Q: How does a small protein grip a surface where acidic side chains, which are costly to take out of water, lie among aromatic rings? That is the problem posed by barstar, the barnase inhibitor, from Thauera.

The target sequence is: MTSHRPHAMREVRIDLAGCTDKAGVLERFATALRFPDWFGHNWDALADALCDLSWLPTPACRIVLSRPSALRAADPEVFATLLEILDDSAGYWAGVGVGFSCEIEENGRSGSDATPPASPFSGR

The starting minibinder, 77 residues long, is: SREELARRRRERRERRKELKKLLKGKSKEELERIYAEVLSFLKKHPPKYHDGDGPYSPQAYQLLAVIVRRVLGELPQ

Predicted complex (target, then binder):
């Protein structure tokens, strides 16, 4: 009974407000997912880390990317690459039976245009 | 350039498969030794400052660490 959902799926919110480039994206992921200090700050390392997550209590994560507009405007190719890597990672985890997903939340709490899934917002 | 990055991701996935094949034939004791050596290397040479991706780069060692640990976790017992 407890909380309804889930056994162990963790919400990880990664706020991209003010983020405009690749280095910023990588740093926010490393901080939010507690990548070890040996993490290389490049796309290959991000993809490898997202398919590992062994330093977390569980690899089962629901990632919420909030406020991506600055990044999308400043560097749409970086944003597209990030989404491709997240999609690839979700495919990996689905293949081994672990829940892993990523959602985009355009405006933190303010953007509830009657589309259901934008509701759960638990910042810090 | 996204096409090039996607190609690199595919190549790394294939490299992971090959590493897994090479490591599965090793004993648990040897795998534990390899893991300890790789972690020791990464502690001294963190991949934060990747200068290349050759076979002795921190990035290559990070991939090796990931796969050795996974193979260890798949062993019976």
């Amino acid at each position: 009974m407890t909380s309804h959902r889930p056994h162990a799926m963790r919400e990880v919110r990664i706020d991209l407000a003010g983020c405009t480039d690749k280095a910023g994206v990588l740093e926010r992921f490393a901080t939010a997912l507690r990548f070890p200090d040996w993490f290389g700050h490049n796309w290959d390392a991000l993809a490898d880390a997202l398919c590992d997550l062994s330093w977390l209590p569980t690899p089962a994560c629901r990632i919420v990317l909030s406020r991506p507009s600055a990044l999308r405007a400043a560097d749409p190719e970086v944003f597209a690459t990030l989404l491709e890597i997240l999609d690839d990672s979700a495919g990996y985890w689905a293949g081994v039976g672990v829940g892993f997903s990523c959602e985009i939340e355009e405006n933190g709490r303010s953007g509830s245009d009657a589309t259901p899934p934008a509701s759960p917002f638990s910042g810090r | 350039s996204r096409e090039e990055l996607a190609r690199r991701r595919r190549e790394r996935r294939e490299r992971r498969k090959e590493l897994k094949k090479l490591l599965k034939g090793k004993s648990k004791e040897e795998l534990e030794r390899i893991y300890a050596e790789v972690l020791s290397f990464l502690k001294k040479h963190p991949p934060k400052y990747h200068d290349g991706d050759g076979p002795y780069s921190p990035q290559a060692y990070q991939l090796l660490a990931v796969i050795v640990r996974r193979v260890l976790g798949e062993l019976p017992q």

A: Each mutant is compared with the reference, meaning the best design so far. All structures and effects come from computation, with nothing measured experimentally.

Q: What does Arg12His do in the binder's first helix?

A: It is predicted to bind worse. Neither the starting design nor this mutant can be placed reliably on the target, so contacts offer no explanation.

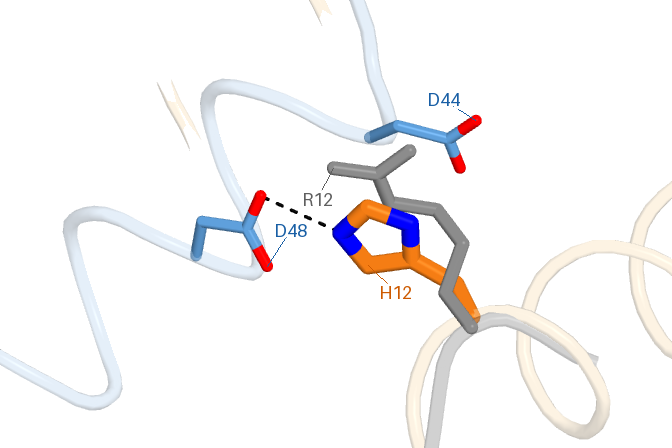
Arg12His near target Asp44 and Asp48, with the old side chain gray, the new one orange and target residues blue. Dashes in these pictures mark polar contacts in a single prediction; only those that persist from model to model count as bonds in the text.

Q: And Leu5Phe, in the same helix?

A: That is a predicted loss. An aromatic ring replaces a branched aliphatic side chain, and the binding arrangement stays uncertain.

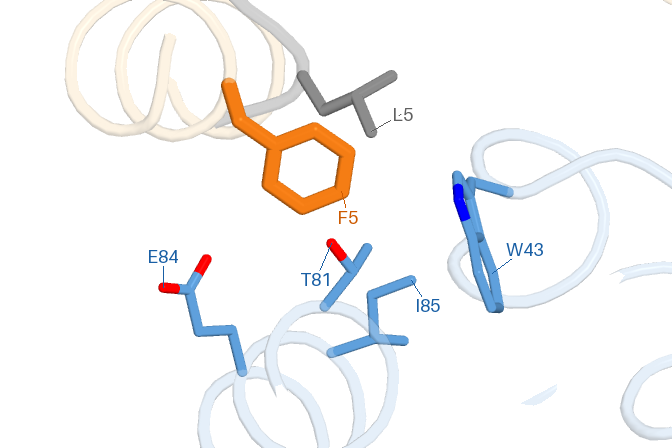
Leu5Phe with target Trp43, Thr81, Glu84 and Ile85.

Q: What about a charge there, Leu5Asp?

A: It is predicted to be harmful, again without a dependable pose. Leucine stays, preferred over both the ring and the acid.

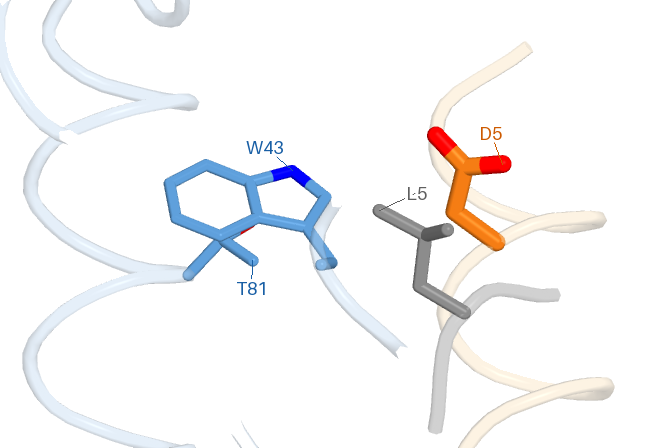
Leu5Asp with target Trp43 and Thr81.

Q: How does Lys48Tyr fare in the binder's loop?

A: It is a poorer predicted binder. It gives up a positive charge, which might matter against an acidic site, but there is no trustworthy pose to support that idea.

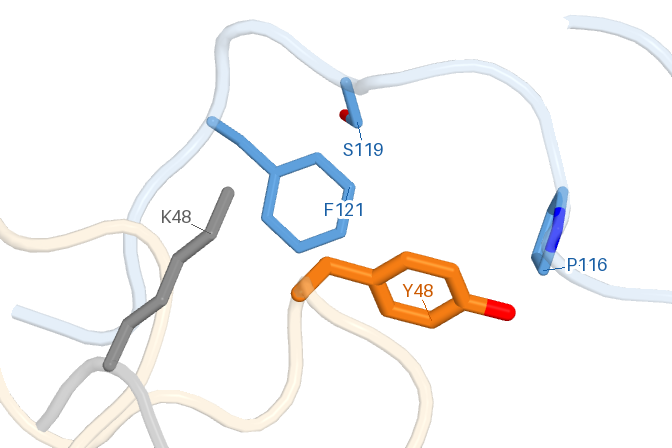
Lys48Tyr with target Pro116, Ser119 and Phe121, the old binder overlaid on the new pose.

Q: What happens with Gln59Ala/Arg69His in the third helix?

A: The pair is predicted to be helpful and becomes the reference. A credible pose emerges, in which Ala59 just grazes target Asp44 and His69 has no consistent partner. Those contacts hardly explain the gain, and neither substitution can be credited alone.

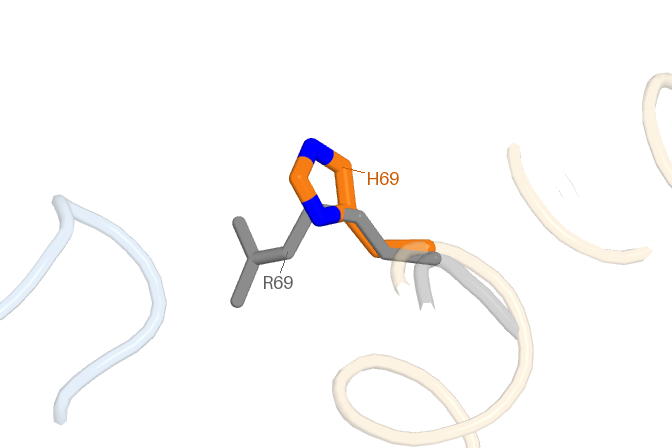
Arg69His, the old binder overlaid on the new pose, with no target residue near enough to draw.

Q: On that background, what does Arg12Gln do?

A: It is predicted to bind far worse. Binder Arg12 lies against target Asp44 and forms a salt bridge with target Asp48. With neutral glutamine the whole pose becomes uncertain, suggesting that this charge pair anchors the first helix.

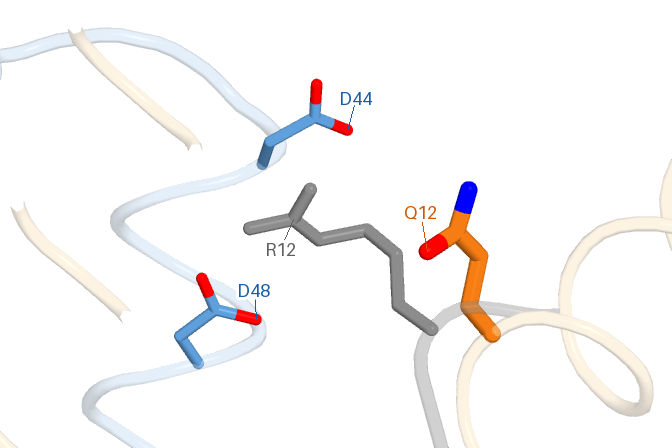
Arg12Gln overlaid on the earlier pose, with target Asp44 and Asp48.

Q: And Lys28Arg, in the second helix?

A: This is a large predicted gain, and it is carried forward. Neither side chain contacts the target steadily, so any effect seems indirect. Elsewhere, binder Arg13 gains a salt bridge to target Asp88 and contact with Tyr92, while binder Arg16 hydrogen-bonds to the target's Asp48 backbone. Binder Arg2 lets go of target Glu77, Ala80 and Thr81.

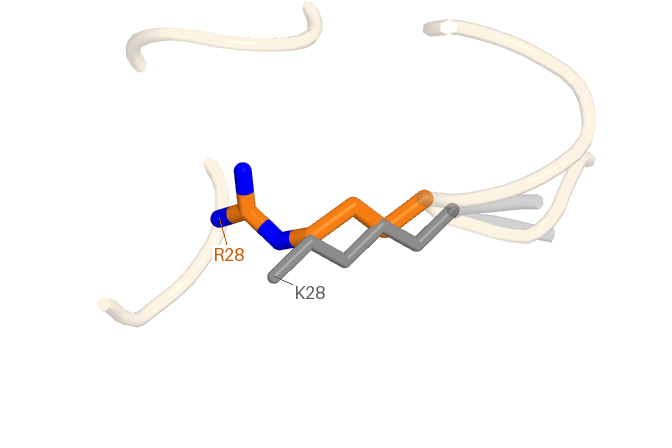
Lys28Arg, the old binder overlaid on the new pose, with no target residue near enough to draw.

Q: What comes of Ala65Tyr in the third helix?

A: The mutant is a much poorer predicted binder. Either residue touches target Trp38, but with tyrosine the pose shifts. Binder Tyr35 loses that tryptophan and binder Arg13 its salt bridge, although binder Arg2 and Leu5 pick up contacts. The space probably suits a small side chain.

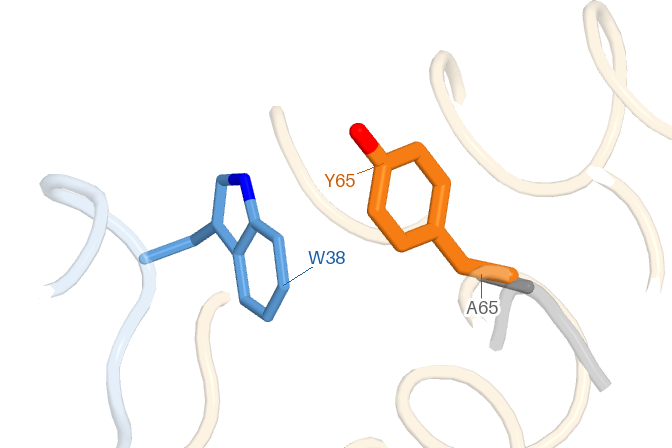
Ala65Tyr with target Trp38, the old binder overlaid on the new pose.

Q: How about Leu39Phe in the second helix?

A: It is predicted to be very harmful. Leucine rests against target Asp37 and Trp38, whereas phenylalanine keeps only Asp37, and binder Arg13 and Arg16 lose contacts too. Despite new contacts elsewhere, the flat ring seems a poor replacement for leucine's branched shape.

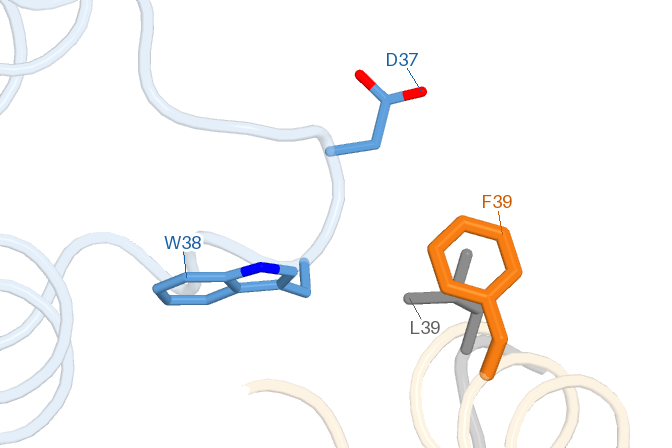
Leu39Phe with target Asp37 and Trp38.

Q: What does His69Trp do in the third helix?

A: It brings a large predicted loss. In the current reference, His69 nestles against target Pro36, Trp38 and Trp55. Tryptophan meets the same partners, but binder Ala65 loses target Trp38, so the larger ring may crowd its neighbor.

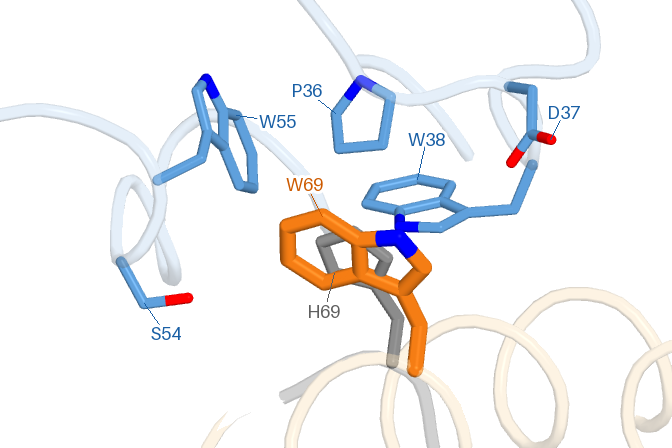
His69Trp with target Pro36, Asp37, Trp38, Ser54 and Trp55.

Q: And reversing the adjacent charge with Arg70Glu?

A: That mutant is predicted to bind much worse. Arg70 forms a salt bridge with target Asp52 and leans on target Ser54. Glutamate would presumably repel that aspartate, and no reliable pose remains.

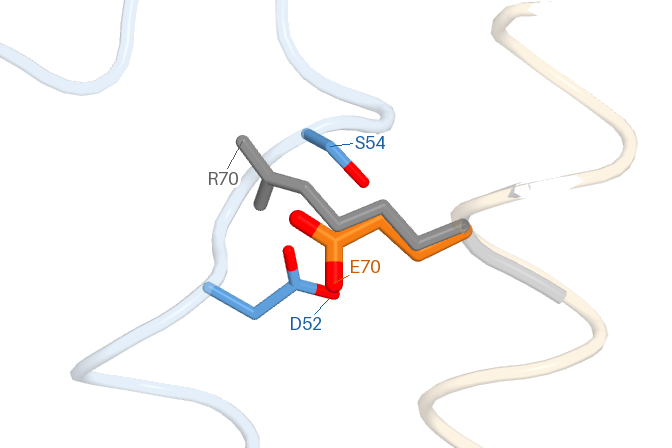
Arg70Glu overlaid on the earlier pose, with target Asp52 and Ser54.

Q: What about Tyr49Asp in the loop?

A: It is predicted to bind far better and becomes the reference. Tyrosine simply lies against target Trp43. Aspartate keeps that contact, touches target Asn42, forms a salt bridge with target Lys22 and hydrogen-bonds to the target backbone at Trp43 and Asp44. These interactions apparently outweigh the nearby negative charge of Asp44. Binder Arg2 also regains target Glu77, and binder Gln62 trades target Asp48 for the Gly40 backbone.

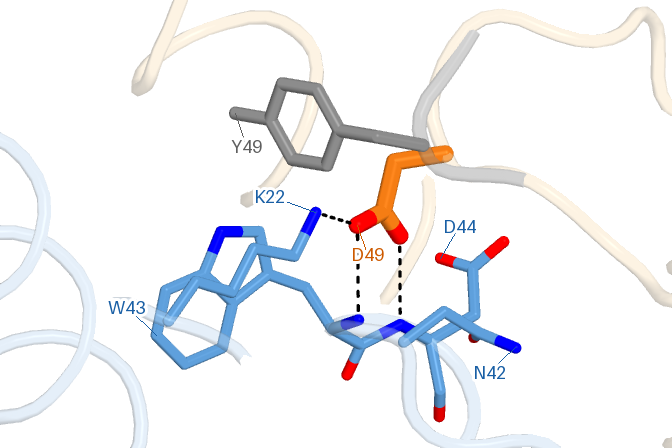
Tyr49Asp with target Lys22, Asn42, Trp43 and Asp44.

Q: How does Val38Ser/Asp51Thr fare, in the second helix and the loop?

A: Together they are predicted to be harmful. Neither binder position has a steady target partner, before or after. Binder Arg2 and Val66 lose contacts while binder Arg16 gains a salt bridge, but the cause is unclear and cannot be assigned to either substitution.

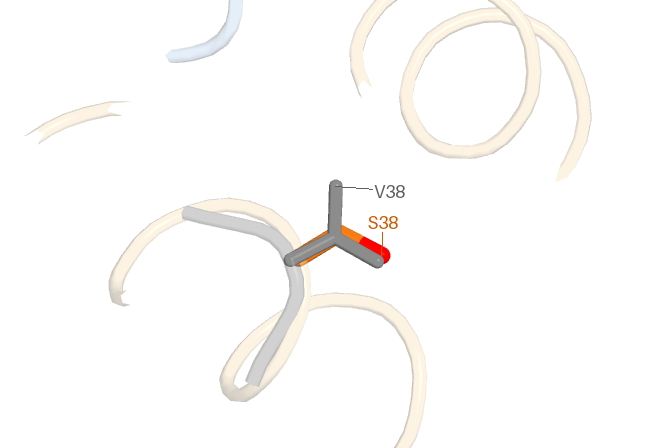
Val38Ser, with no target residue near enough to draw.

Q: And Arg2Met, at the start of the first helix?

A: It is predicted to be harmless, with about the same result, so the reference stays. Methionine gives up salt bridges to target Glu77 and Glu84 but still touches Ala80 and Glu84. Binder Arg9 now pairs with that Glu84, which may compensate.

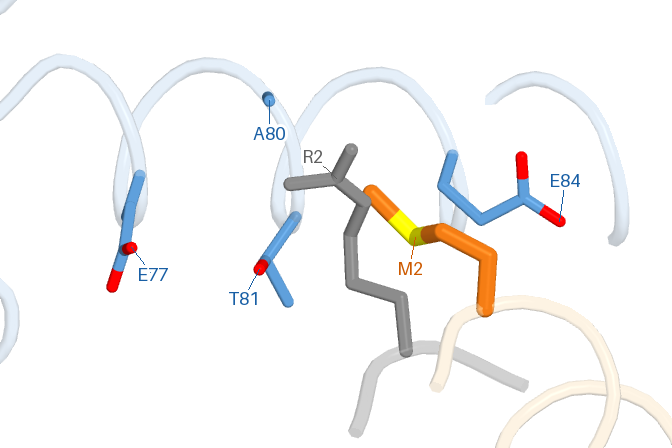
Arg2Met with target Glu77, Ala80, Thr81 and Glu84.

Q: What does Asp49Thr do in the loop?

A: The predicted loss is large. Threonine touches target Lys22 but lacks aspartate's salt bridge and backbone hydrogen bonds, and binder Pro47 loses its backbone hydrogen bond to target Asn42. Taken with tyrosine, this suggests that the carboxylate matters more than small size.

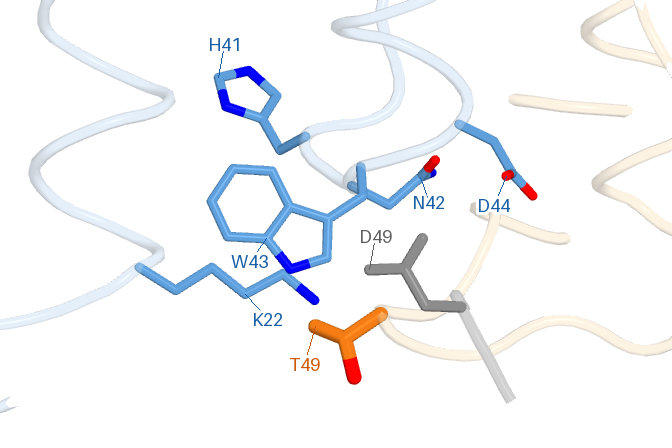
Asp49Thr with target Lys22, His41, Asn42, Trp43 and Asp44.

Q: What if Asp49Tyr/His69Arg restores two starting residues?

A: The result is a far poorer predicted binder. Tyr49 only brushes target Asn42, abandoning the polar network. Arg69 skims target Ser54 and Trp55, whereas histidine sits against Pro36, Trp38 and Trp55. Binder Tyr35 also loses target Trp38. Both substitutions may contribute, in unknown shares.

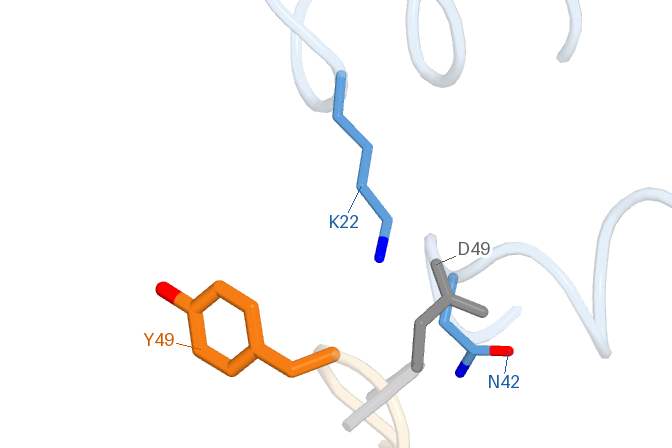
Asp49Tyr with target Lys22 and Asn42, the old binder overlaid on the new pose.

Q: How about Arg12Thr in the first helix?

A: It is predicted to be strongly harmful. Threonine scarcely reaches target Asp48, losing that salt bridge and the contact with target Asp44. Binder Arg16 pairs with Asp48 instead, but apparently cannot replace a long, positive side chain at position 12.

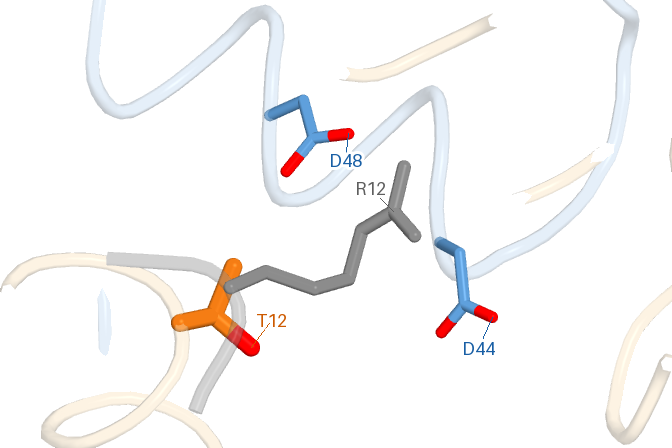
Arg12Thr with target Asp44 and Asp48.

Q: And Arg9Asn/Tyr35Met, across the first two helices?

A: This mutant is predicted to bind worse. Arg9 lies along target Ala47 and Ile85 and forms a salt bridge with Asp88, while asparagine offers only a hydrogen bond to that acid. Met35 lacks tyrosine's contact with target Trp38. Either loss could matter.

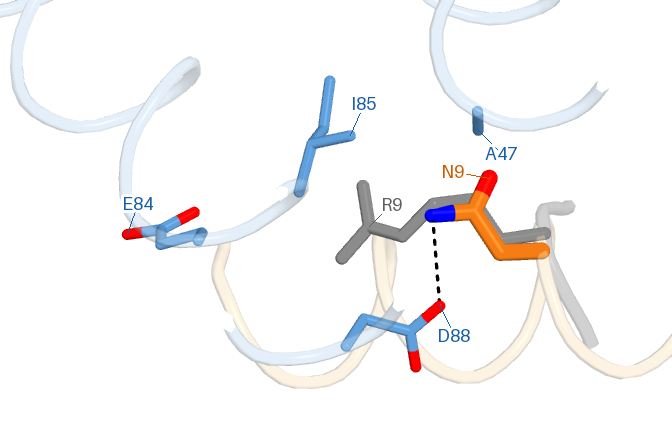
Arg9Asn with target Ala47, Glu84, Ile85 and Asp88.

Q: Which design is best overall?

A: The one carrying Lys28Arg/Tyr49Asp/Gln59Ala/Arg69His. It is predicted to bind far better than the start, with a confidently modelled interface.

Its sequence is: SREELARRRRERRERRKELKKLLKGKSREELERIYAEVLSFLKKHPPKDHDGDGPYSPAAYQLLAVIVHRVLGELPQ

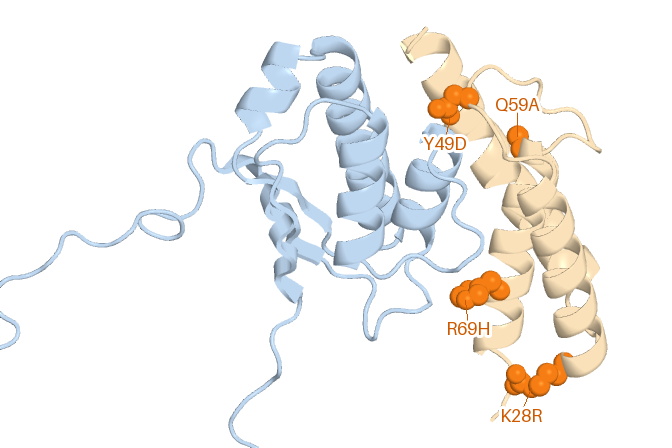
The final complex, with the target pale blue, the binder pale orange and side chains that differ from the start as orange spheres.

Q: So what does this target want from a binder?

A: The predictions favor arginines facing its acids, above all binder Arg12 at target Asp48 and binder Arg70 at target Asp52. Binder Arg8 and Arg9 add salt bridges to target Asp44 and Asp88, while position 2 tolerates methionine. In the binder's loop, they favor aspartate at 49, where it meets target Lys22 and the nearby backbone. Arginine is also preferred to lysine at binder position 28, for reasons that direct contacts do not reveal.

Around target Trp38, they favor a close fit from binder Tyr35, Leu39, Ala65, Val66 and His69. The changes to avoid in the binder are larger aromatic side chains at 39, 65 or 69, replacing the arginine at 12, reversing the charge at 70 and removing the carboxylate at 49.